Minibinder replacements against CRISPR-associated endoribonuclease Cas2 from Pseudomonadota

Target sequence: MQADEVRFMWLMVFFDLPTRTKPQRRRANRFRQFLKKDGYIMLQFSVYARVCRGQDAVDKHVRRVRTSLPKEGSVRTLQVTDRQYGRMELMLGIAPKTEEIGSSQMVLL

Starting binder sequence: DDELLRKFFADLRHVLSQLLQEFEFRVAVVFDDFEDAVASGEPASVEEFRRALEKVGRDHVDDVRRNFRFQLYMYRREVARERRRRQ

In silico complex, binder last:
């Protein structure tokens, strides 16, 4: 056993959950809070990741996601190596000028 | 050097905007709950509503702190890696 080298992996969770109705918003919020409590960090609004120590941790957290699935929508999981995770790039688009004239859309309360 | 620093600020700015979007979403859920309580004829408690909003606020601050620490860790790791490559 190599005490100074641990194989870190990352478990990524991608979801698309409906939020049109109040019950849908509650369920989506519940799933988000589950991920945060279970040690995930947000990468984007519907993309979360957590570090996992070895395959057993990955398998455990996949099972936990499975048992916490919302009743509707879709969830994808993907295991990547720490090297793959570190190579992730953020690429940003440029917003069109006419969109700014048309308005900024905020989430309504 | 400049590239790594620009990446750090871009990643940080992006994740903070995403956290703000989640914050707005959670606030909306608090209002949904209050509206349903009122609509069902239950005595709506302004104190419970205030507490729910305050919790969402505290959680948001904690999320910002945690994500800042994480982004800083990733940056420092990349700087260290780049220095080794230059040697």
């Amino acid at each position: 056993m190599q005490a100074d080298e641990v194989r870190f992996m990352w478990l990524m969770v991608f979801f698309d959950l409906p939020t049109r109705t109040k019950p849908q918003r509650r369920r989506a919020n519940r799933f988000r809070q589950f991920l945060k409590k279970d040690g995930y960090i947000m990468l984007q609004f519907s993309v979360y990741a957590r570090v996992c120590r070895g395959q057993d941790a990955v398998d455990k957290h996949v099972r936990r996601v499975r048992t916490s699935l919302p009743k509707e929508g879709s969830v994808r999981t993907l295991q990547v190596t720490d090297r793959q995770y570190g190579r992730m790039e953020l690429m940003l688009g440029i917003a069109p000028k006419t969109e700014e004239i048309g308005s900024s859309q905020m989430v309504l309360l | 050097d400049d590239e790594l620093l620009r990446k750090f600020f871009a990643d940080l700015r992006h994740v903070l905007s995403q956290l703000l979007q989640e914050f707005e979403f959670r606030v909306a859920v608090v209002f949904d709950d209050f509206e349903d309580a009122v609509a069902s004829g239950e005595p709506a408690s302004v104190e419970e509503f205030r507490r729910a909003l305050e919790k969402v606020g505290r959680d948001h601050v904690d999320d910002v702190r945690r994500n800042f620490r994480f982004q800083l860790y990733m940056y420092r790791r990349e700087v260290a890696r780049e220095r080794r490559r230059r040697q």

All structures and binding outcomes here are computed predictions, with no affinity measurements behind them.

1. Does replacing binder Asp36 with Asn improve binding to the target? Prediction: No; binding is neither better nor worse. In the binder's first helix, Asp36 forms salt bridges with target Lys22 and Arg26, whereas neutral Asn only grazes Lys22. Neighbouring binder acids also pair with these residues, which may make this charge dispensable. The parent sequence, the best design so far, stays unchanged.

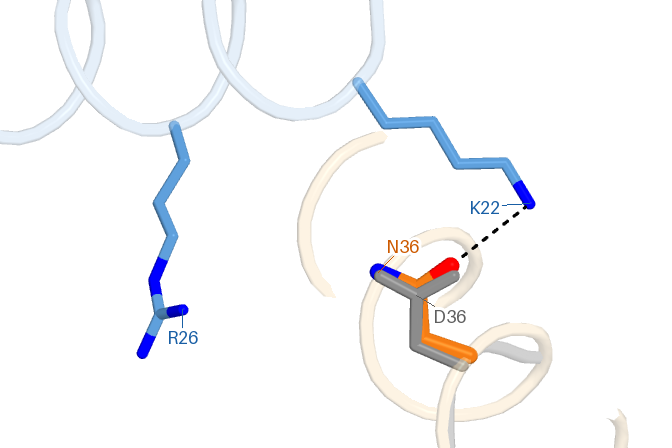
Binder Asp36 to Asn beside target Lys22 and Arg26, with the old side chain gray, the new one orange and target residues blue. These views use one predicted model apiece and draw its polar contacts as dashes; the text follows the consensus of the predictions, so the two can differ.

2. Is binder Val29 to Ala an improvement or a regression over the parent sequence? Prediction: A regression. This first-helix Val rests against target Arg25 and Asn29, while Ala hardly reaches Asn29. Binder Arg26 also loses its hold on target Gln33. A methyl group seems too small to fill the space, and Val stays.

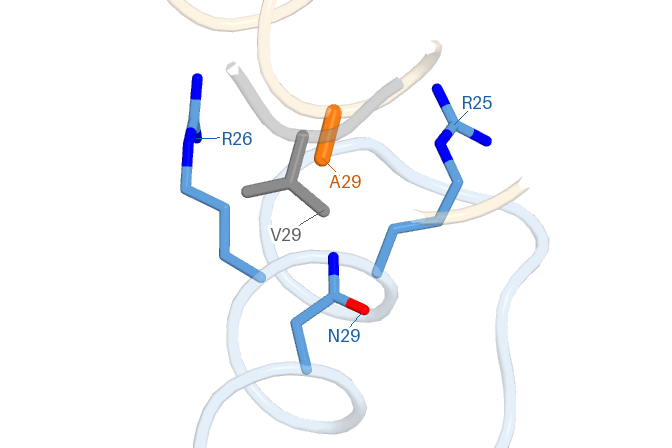
Val29 to Ala, with target Arg25, Arg26 and Asn29.

3. With binder Lys7 to Asn, Gln18 to Asn and Arg66 to Phe, is the candidate better, worse or equivalent? Prediction: Worse binder. In the first helix, position 7 loses a marginal contact, and the shorter amide at 18 hydrogen-bonds to the backbone of target Leu43 instead of Phe45. Second-helix Phe66 meets target Ile41, but packing on target Gln44, Phe45 and Tyr85 is lost elsewhere. No single replacement can be blamed, and none is kept.

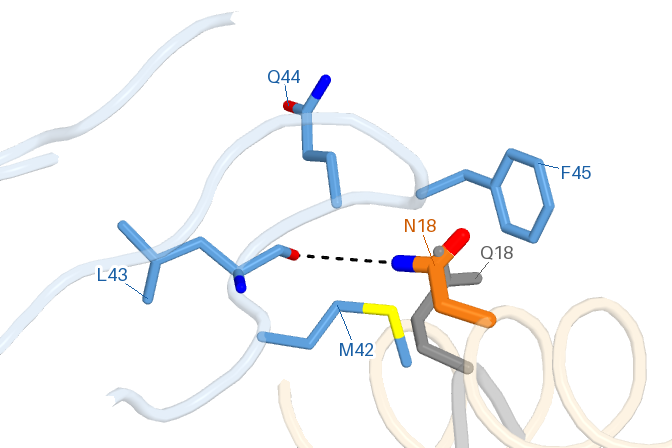
Gln18 to Asn, with target Met42, Leu43, Gln44 and Phe45.

4. Does binder Arg77 to Ile improve binding? Prediction: No, a large regression. Arg77 reaches from the second helix to form a salt bridge with target Asp82. Short, uncharged Ile finds no lasting partner, and binder His14 loses contact with target Gln44. The charge pair probably anchors this end of the interface, so Arg remains.

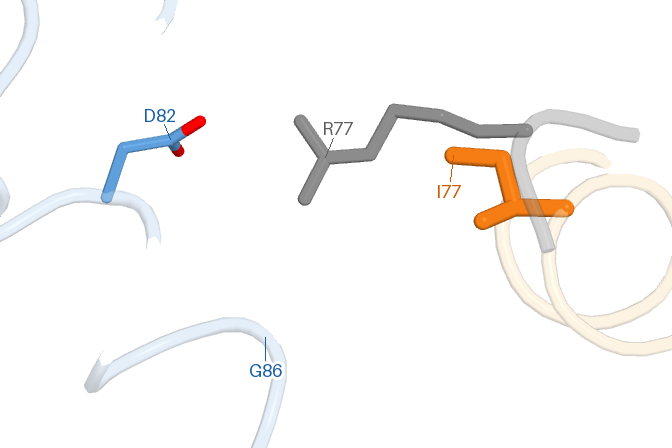
Arg77 to Ile, with target Asp82 and Gly86.

5. Are binder Lys7 to Arg, Ala28 to Leu and Asp63 to Ala together an improvement or a regression? Prediction: A large regression. The candidate cannot be placed reliably on the target, so its contacts are unknown. In the parent sequence, Lys7 and Ala28 make little or no contact, while second-helix Asp63 pairs with target Lys36. Losing that salt bridge is a plausible but unproven cause. All are discarded.

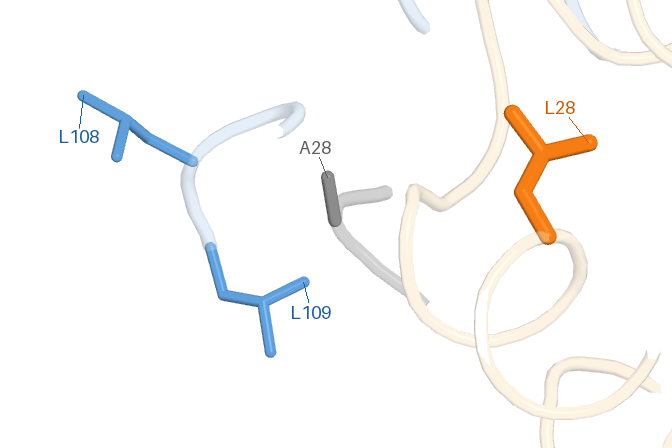
Ala28 to Leu, with the candidate laid onto the parent's pose near target Leu108 and Leu109.

6. Is binder Val29 to Leu better, worse or equivalent? Prediction: Equivalent. Leu keeps Val's contacts with target Arg25 and Asn29 and also reaches target Arg26, while binder Phe25 slips off target Ala28. Set beside the Ala result, this suggests that Val's bulk is useful and sufficient. Val stays.

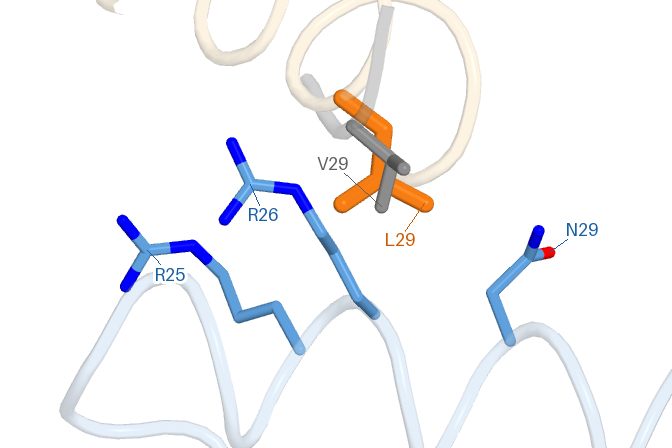
Val29 to Leu, with target Arg25, Arg26 and Asn29.

7. Do binder Val15 to Ile, Glu22 to Phe and Val29 to Asn, all in the first helix, improve binding? Prediction: No, a large regression. Ile15 sits more closely against target Met42 and Leu43. Phe22 preserves Glu's packing but cannot make its hydrogen bond to target Gln33 or its salt bridge with target Lys36. Polar Asn29 loses touch with the target's own Asn29. These effects cannot be separated, and the candidate is dropped.

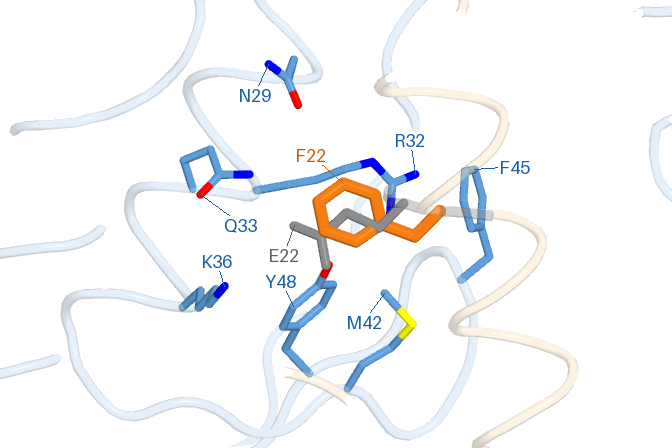
Glu22 to Phe, with target Asn29, Arg32, Gln33, Lys36, Met42, Phe45 and Tyr48.

8. Is binder Asp32 to Tyr an improvement or a regression? Prediction: A large regression. Tyr still lies against target Lys22 and Arg25, but this first-helix position loses its salt bridge with Arg25 and the hydrogen bond from its backbone to target Arg26. Binder Phe70 also leaves target Tyr85. This basic patch apparently favors a small acid here over a bulky neutral ring, and Asp remains.

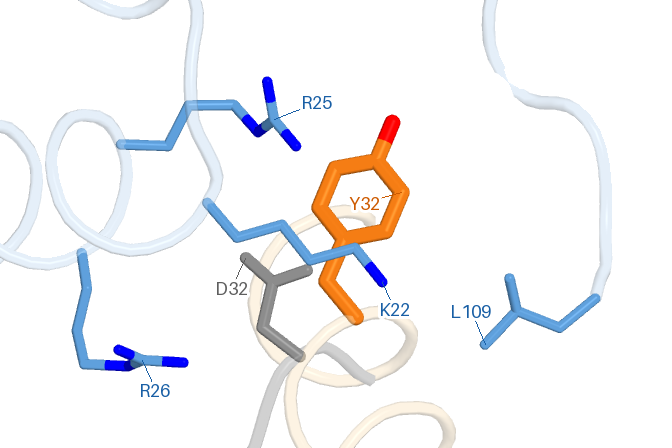
Asp32 to Tyr, with target Lys22, Arg25, Arg26 and Leu109.

9. Is binder His14 to Phe better, worse or equivalent? Prediction: Better binder. This first-helix His touches target Gln44 and Leu90; Phe keeps those contacts and extends to target Leu92. A nonpolar ring probably suits these loop leucines better than a polar imidazole, even though binder Phe25 loses contact with target Phe45. Phe14 enters the parent sequence.

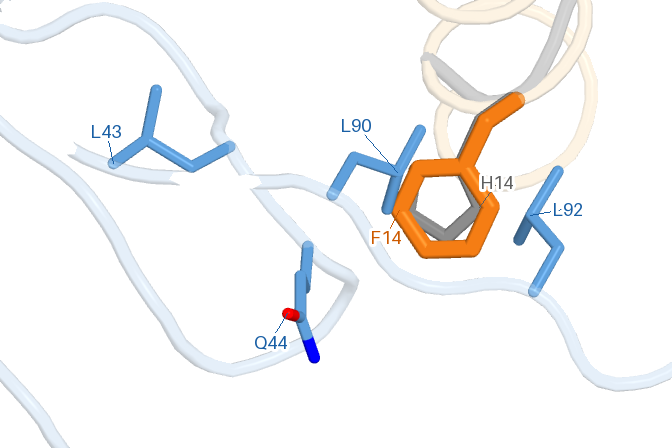
His14 to Phe, with the earlier binder laid onto the candidate's pose near target Leu43, Gln44, Leu90 and Leu92.

10. Do binder Gln21 to Arg, Phe25 to Asp and Asn67 to Gln improve binding? Prediction: No; binding is neither better nor worse. In the first helix, Arg21 still rests on target Phe45. Asp25 gives up the ring's broad packing on target Thr19, Arg25, Ala28, Asn29 and Arg32, leaving a hydrogen bond from its backbone to Asn29. Second-helix Gln67 stays on target Ile41 and adds a hydrogen bond to the backbone of target Met42. Gains may offset losses, and none of the replacements is kept.

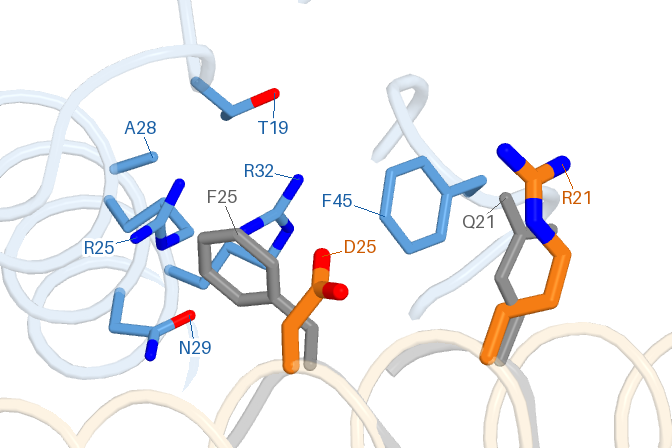
Phe25 to Asp and Gln21 to Arg, with target Thr19, Arg25, Ala28, Asn29, Arg32 and Phe45.

11. Is binder Arg26 to Leu an improvement or a regression? Prediction: A regression. This first-helix Arg hydrogen-bonds to target Gln33, although it lies near the like charge of target Lys36. Leu removes that repulsion but rests on target Asn29 instead, and binder Glu22 gains a salt bridge with target Arg32. A long polar side chain may suit this polar surface better, so Arg stays.

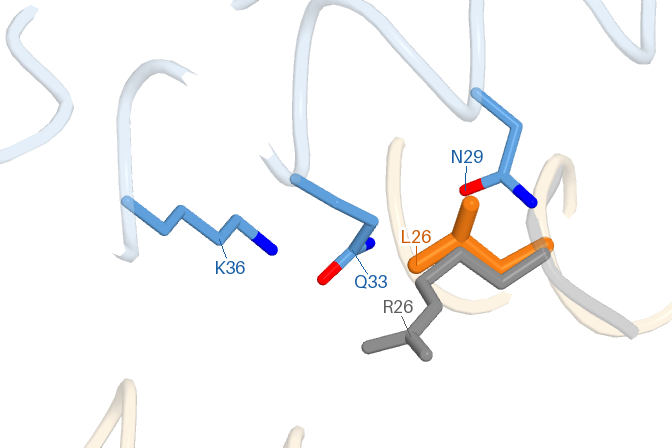
Arg26 to Leu, with target Asn29, Gln33 and Lys36.

12. Is binder Phe25 to Met better, worse or equivalent? Prediction: Equivalent. Flexible Met keeps contact with target Ala28 and Arg32 but leaves Thr19, Arg25 and Asn29. Binder Arg26 also parts from target Gln33. Together with the Asp candidate, this suggests that the ring matters less than its broad footprint implies. Phe is retained.

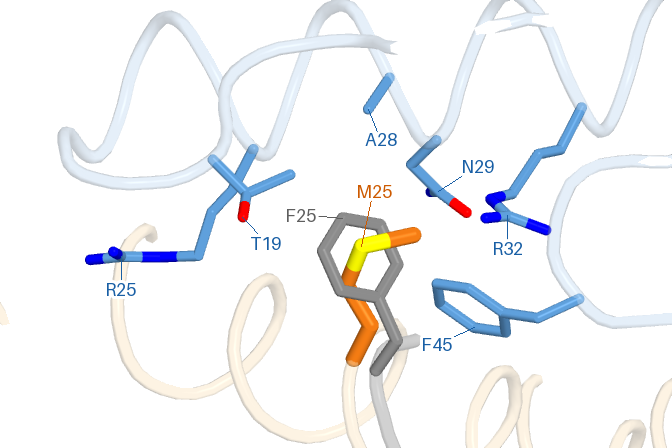
Phe25 to Met, with target Thr19, Arg25, Ala28, Asn29, Arg32 and Phe45.

13. Does binder Gln21 to Glu improve binding? Prediction: No; binding is neither better nor worse. Glu lies against target Phe45 just as Gln does. Arg does so too, suggesting that this contact relies on the side chain's hydrocarbon stem rather than its charge. Gln stays.

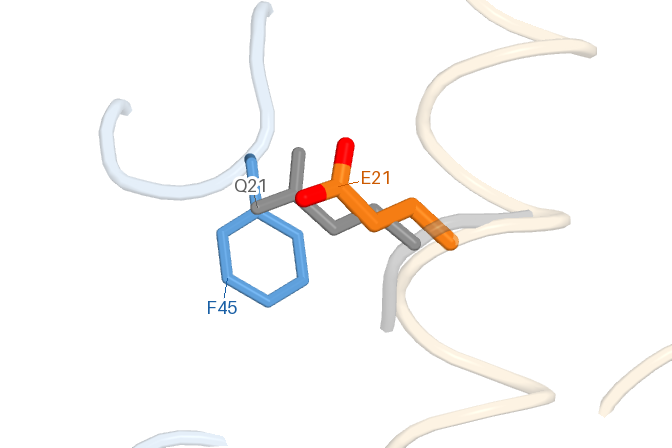
Gln21 to Glu, with target Phe45.

14. Is binder Asp11 to Glu an improvement or a regression? Prediction: An improvement. Either acid rests on target Leu90, so the contacts do not explain the gain. Glu's extra methylene might fit the leucine better, or its greater helix propensity might steady the first helix. Glu11 joins the parent sequence.

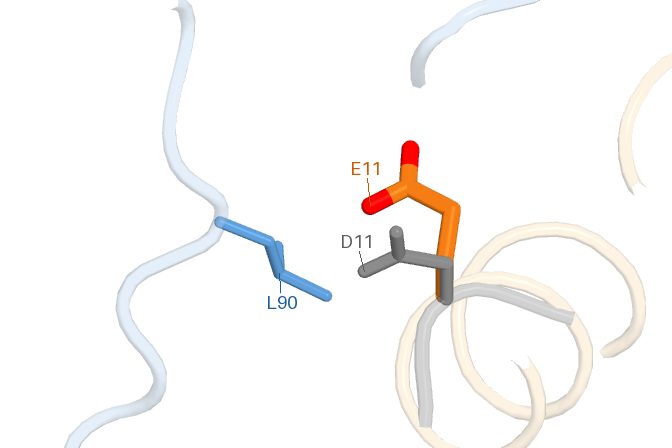
Asp11 to Glu, with target Leu90.

15. With binder Phe14 to Met, Leu19 to Tyr and Asp63 to Trp, is the candidate better, worse or equivalent? Prediction: Much worse binder. Met14 keeps the target leucines but loses target Gln44. First-helix Tyr19 stays on target Met42 and adds a hydrogen bond to its backbone. Trp63 trades the salt bridge with target Lys36 for packing on Lys36, Ile41, Met42 and Tyr48. Added contact need not mean a better fit, although the culprit is not isolated. None is kept.

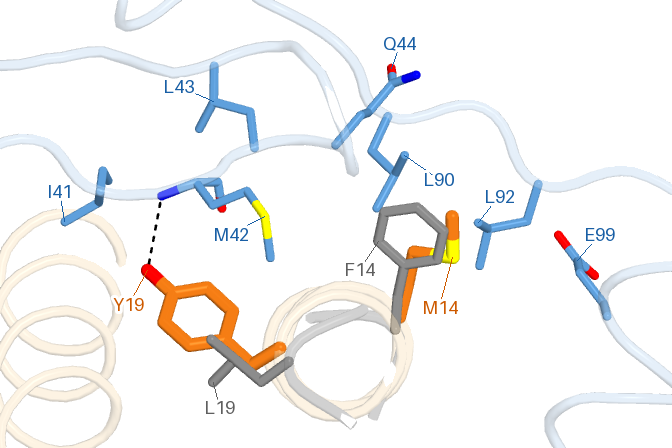
Phe14 to Met and Leu19 to Tyr, with target Ile41, Met42, Leu43, Gln44, Leu90, Leu92 and Glu99.

16. Do binder Glu22 to Leu, Ala28 to Gln and Phe31 to Val, all in the first helix, improve binding? Prediction: Yes, an improvement. Leu22 keeps a nonpolar contact with target Phe45 but gives up Glu's contacts with target Arg32, Lys36, Met42 and Tyr48, while binder Asp62 picks up a salt bridge with Lys36. Gln28 reaches target Arg25, which Ala does not, and position 31 stays off the interface. The gain comes despite binder Arg26 leaving target Gln33, so that hydrogen bond appears inessential. Credit belongs to the combination, which is carried forward.

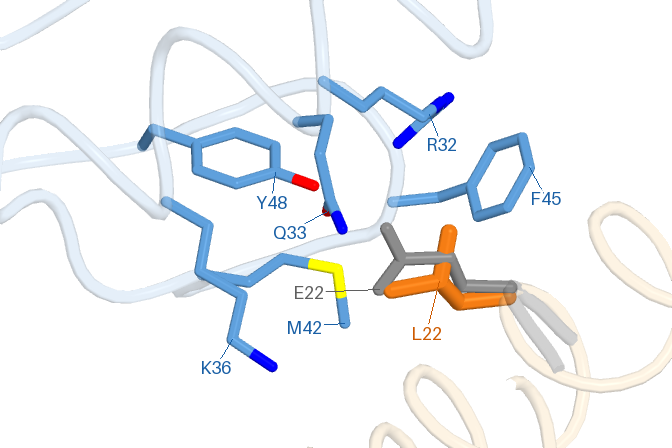
Glu22 to Leu, with target Arg32, Gln33, Lys36, Met42, Phe45 and Tyr48.

This last candidate is the best overall, predicted to bind far better than the start through a confidently modelled interface. It carries Asp11 to Glu, His14 to Phe, Glu22 to Leu, Ala28 to Gln and Phe31 to Val.

Final binder sequence: DDELLRKFFAELRFVLSQLLQLFEFRVQVVVDDFEDAVASGEPASVEEFRRALEKVGRDHVDDVRRNFRFQLYMYRREVARERRRRQ

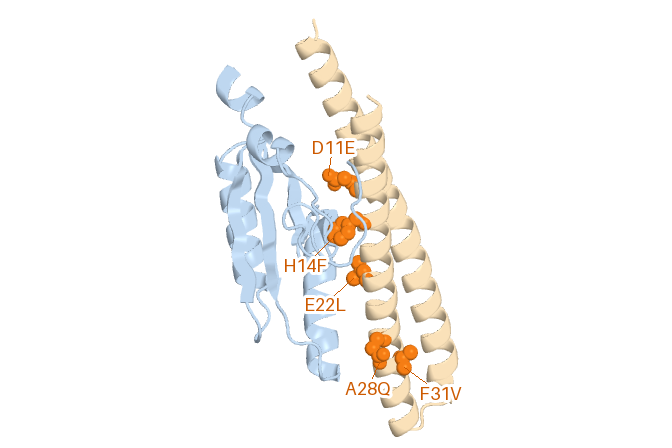
The final complex, with the target pale blue, the binder pale orange and side chains that differ from the start as orange spheres.

The predictions favor a binder that combines nonpolar packing with well-placed charges. They support Phe14 against target Leu90 and Leu92, Glu11 beside Leu90, and Val or Leu at 29 against target Arg25 and Asn29. The clearest charge preferences are Asp32 facing target Arg25 and Arg77 facing target Asp82. Binder Asp63, paired with target Lys36, also looks worth keeping, though it changes only alongside other replacements. Binder Gln18, Leu19, Phe70 and Met74 supply further packing, without individual tests, and Leu22, Gln28 and Val31 are favored as a set.

Binder positions 21, 25 and 36 appear tolerant. The predictions argue against shrinking position 29 to Ala, putting Leu in place of Arg26, or exchanging the charges at 32 and 77 for bulky or nonpolar side chains.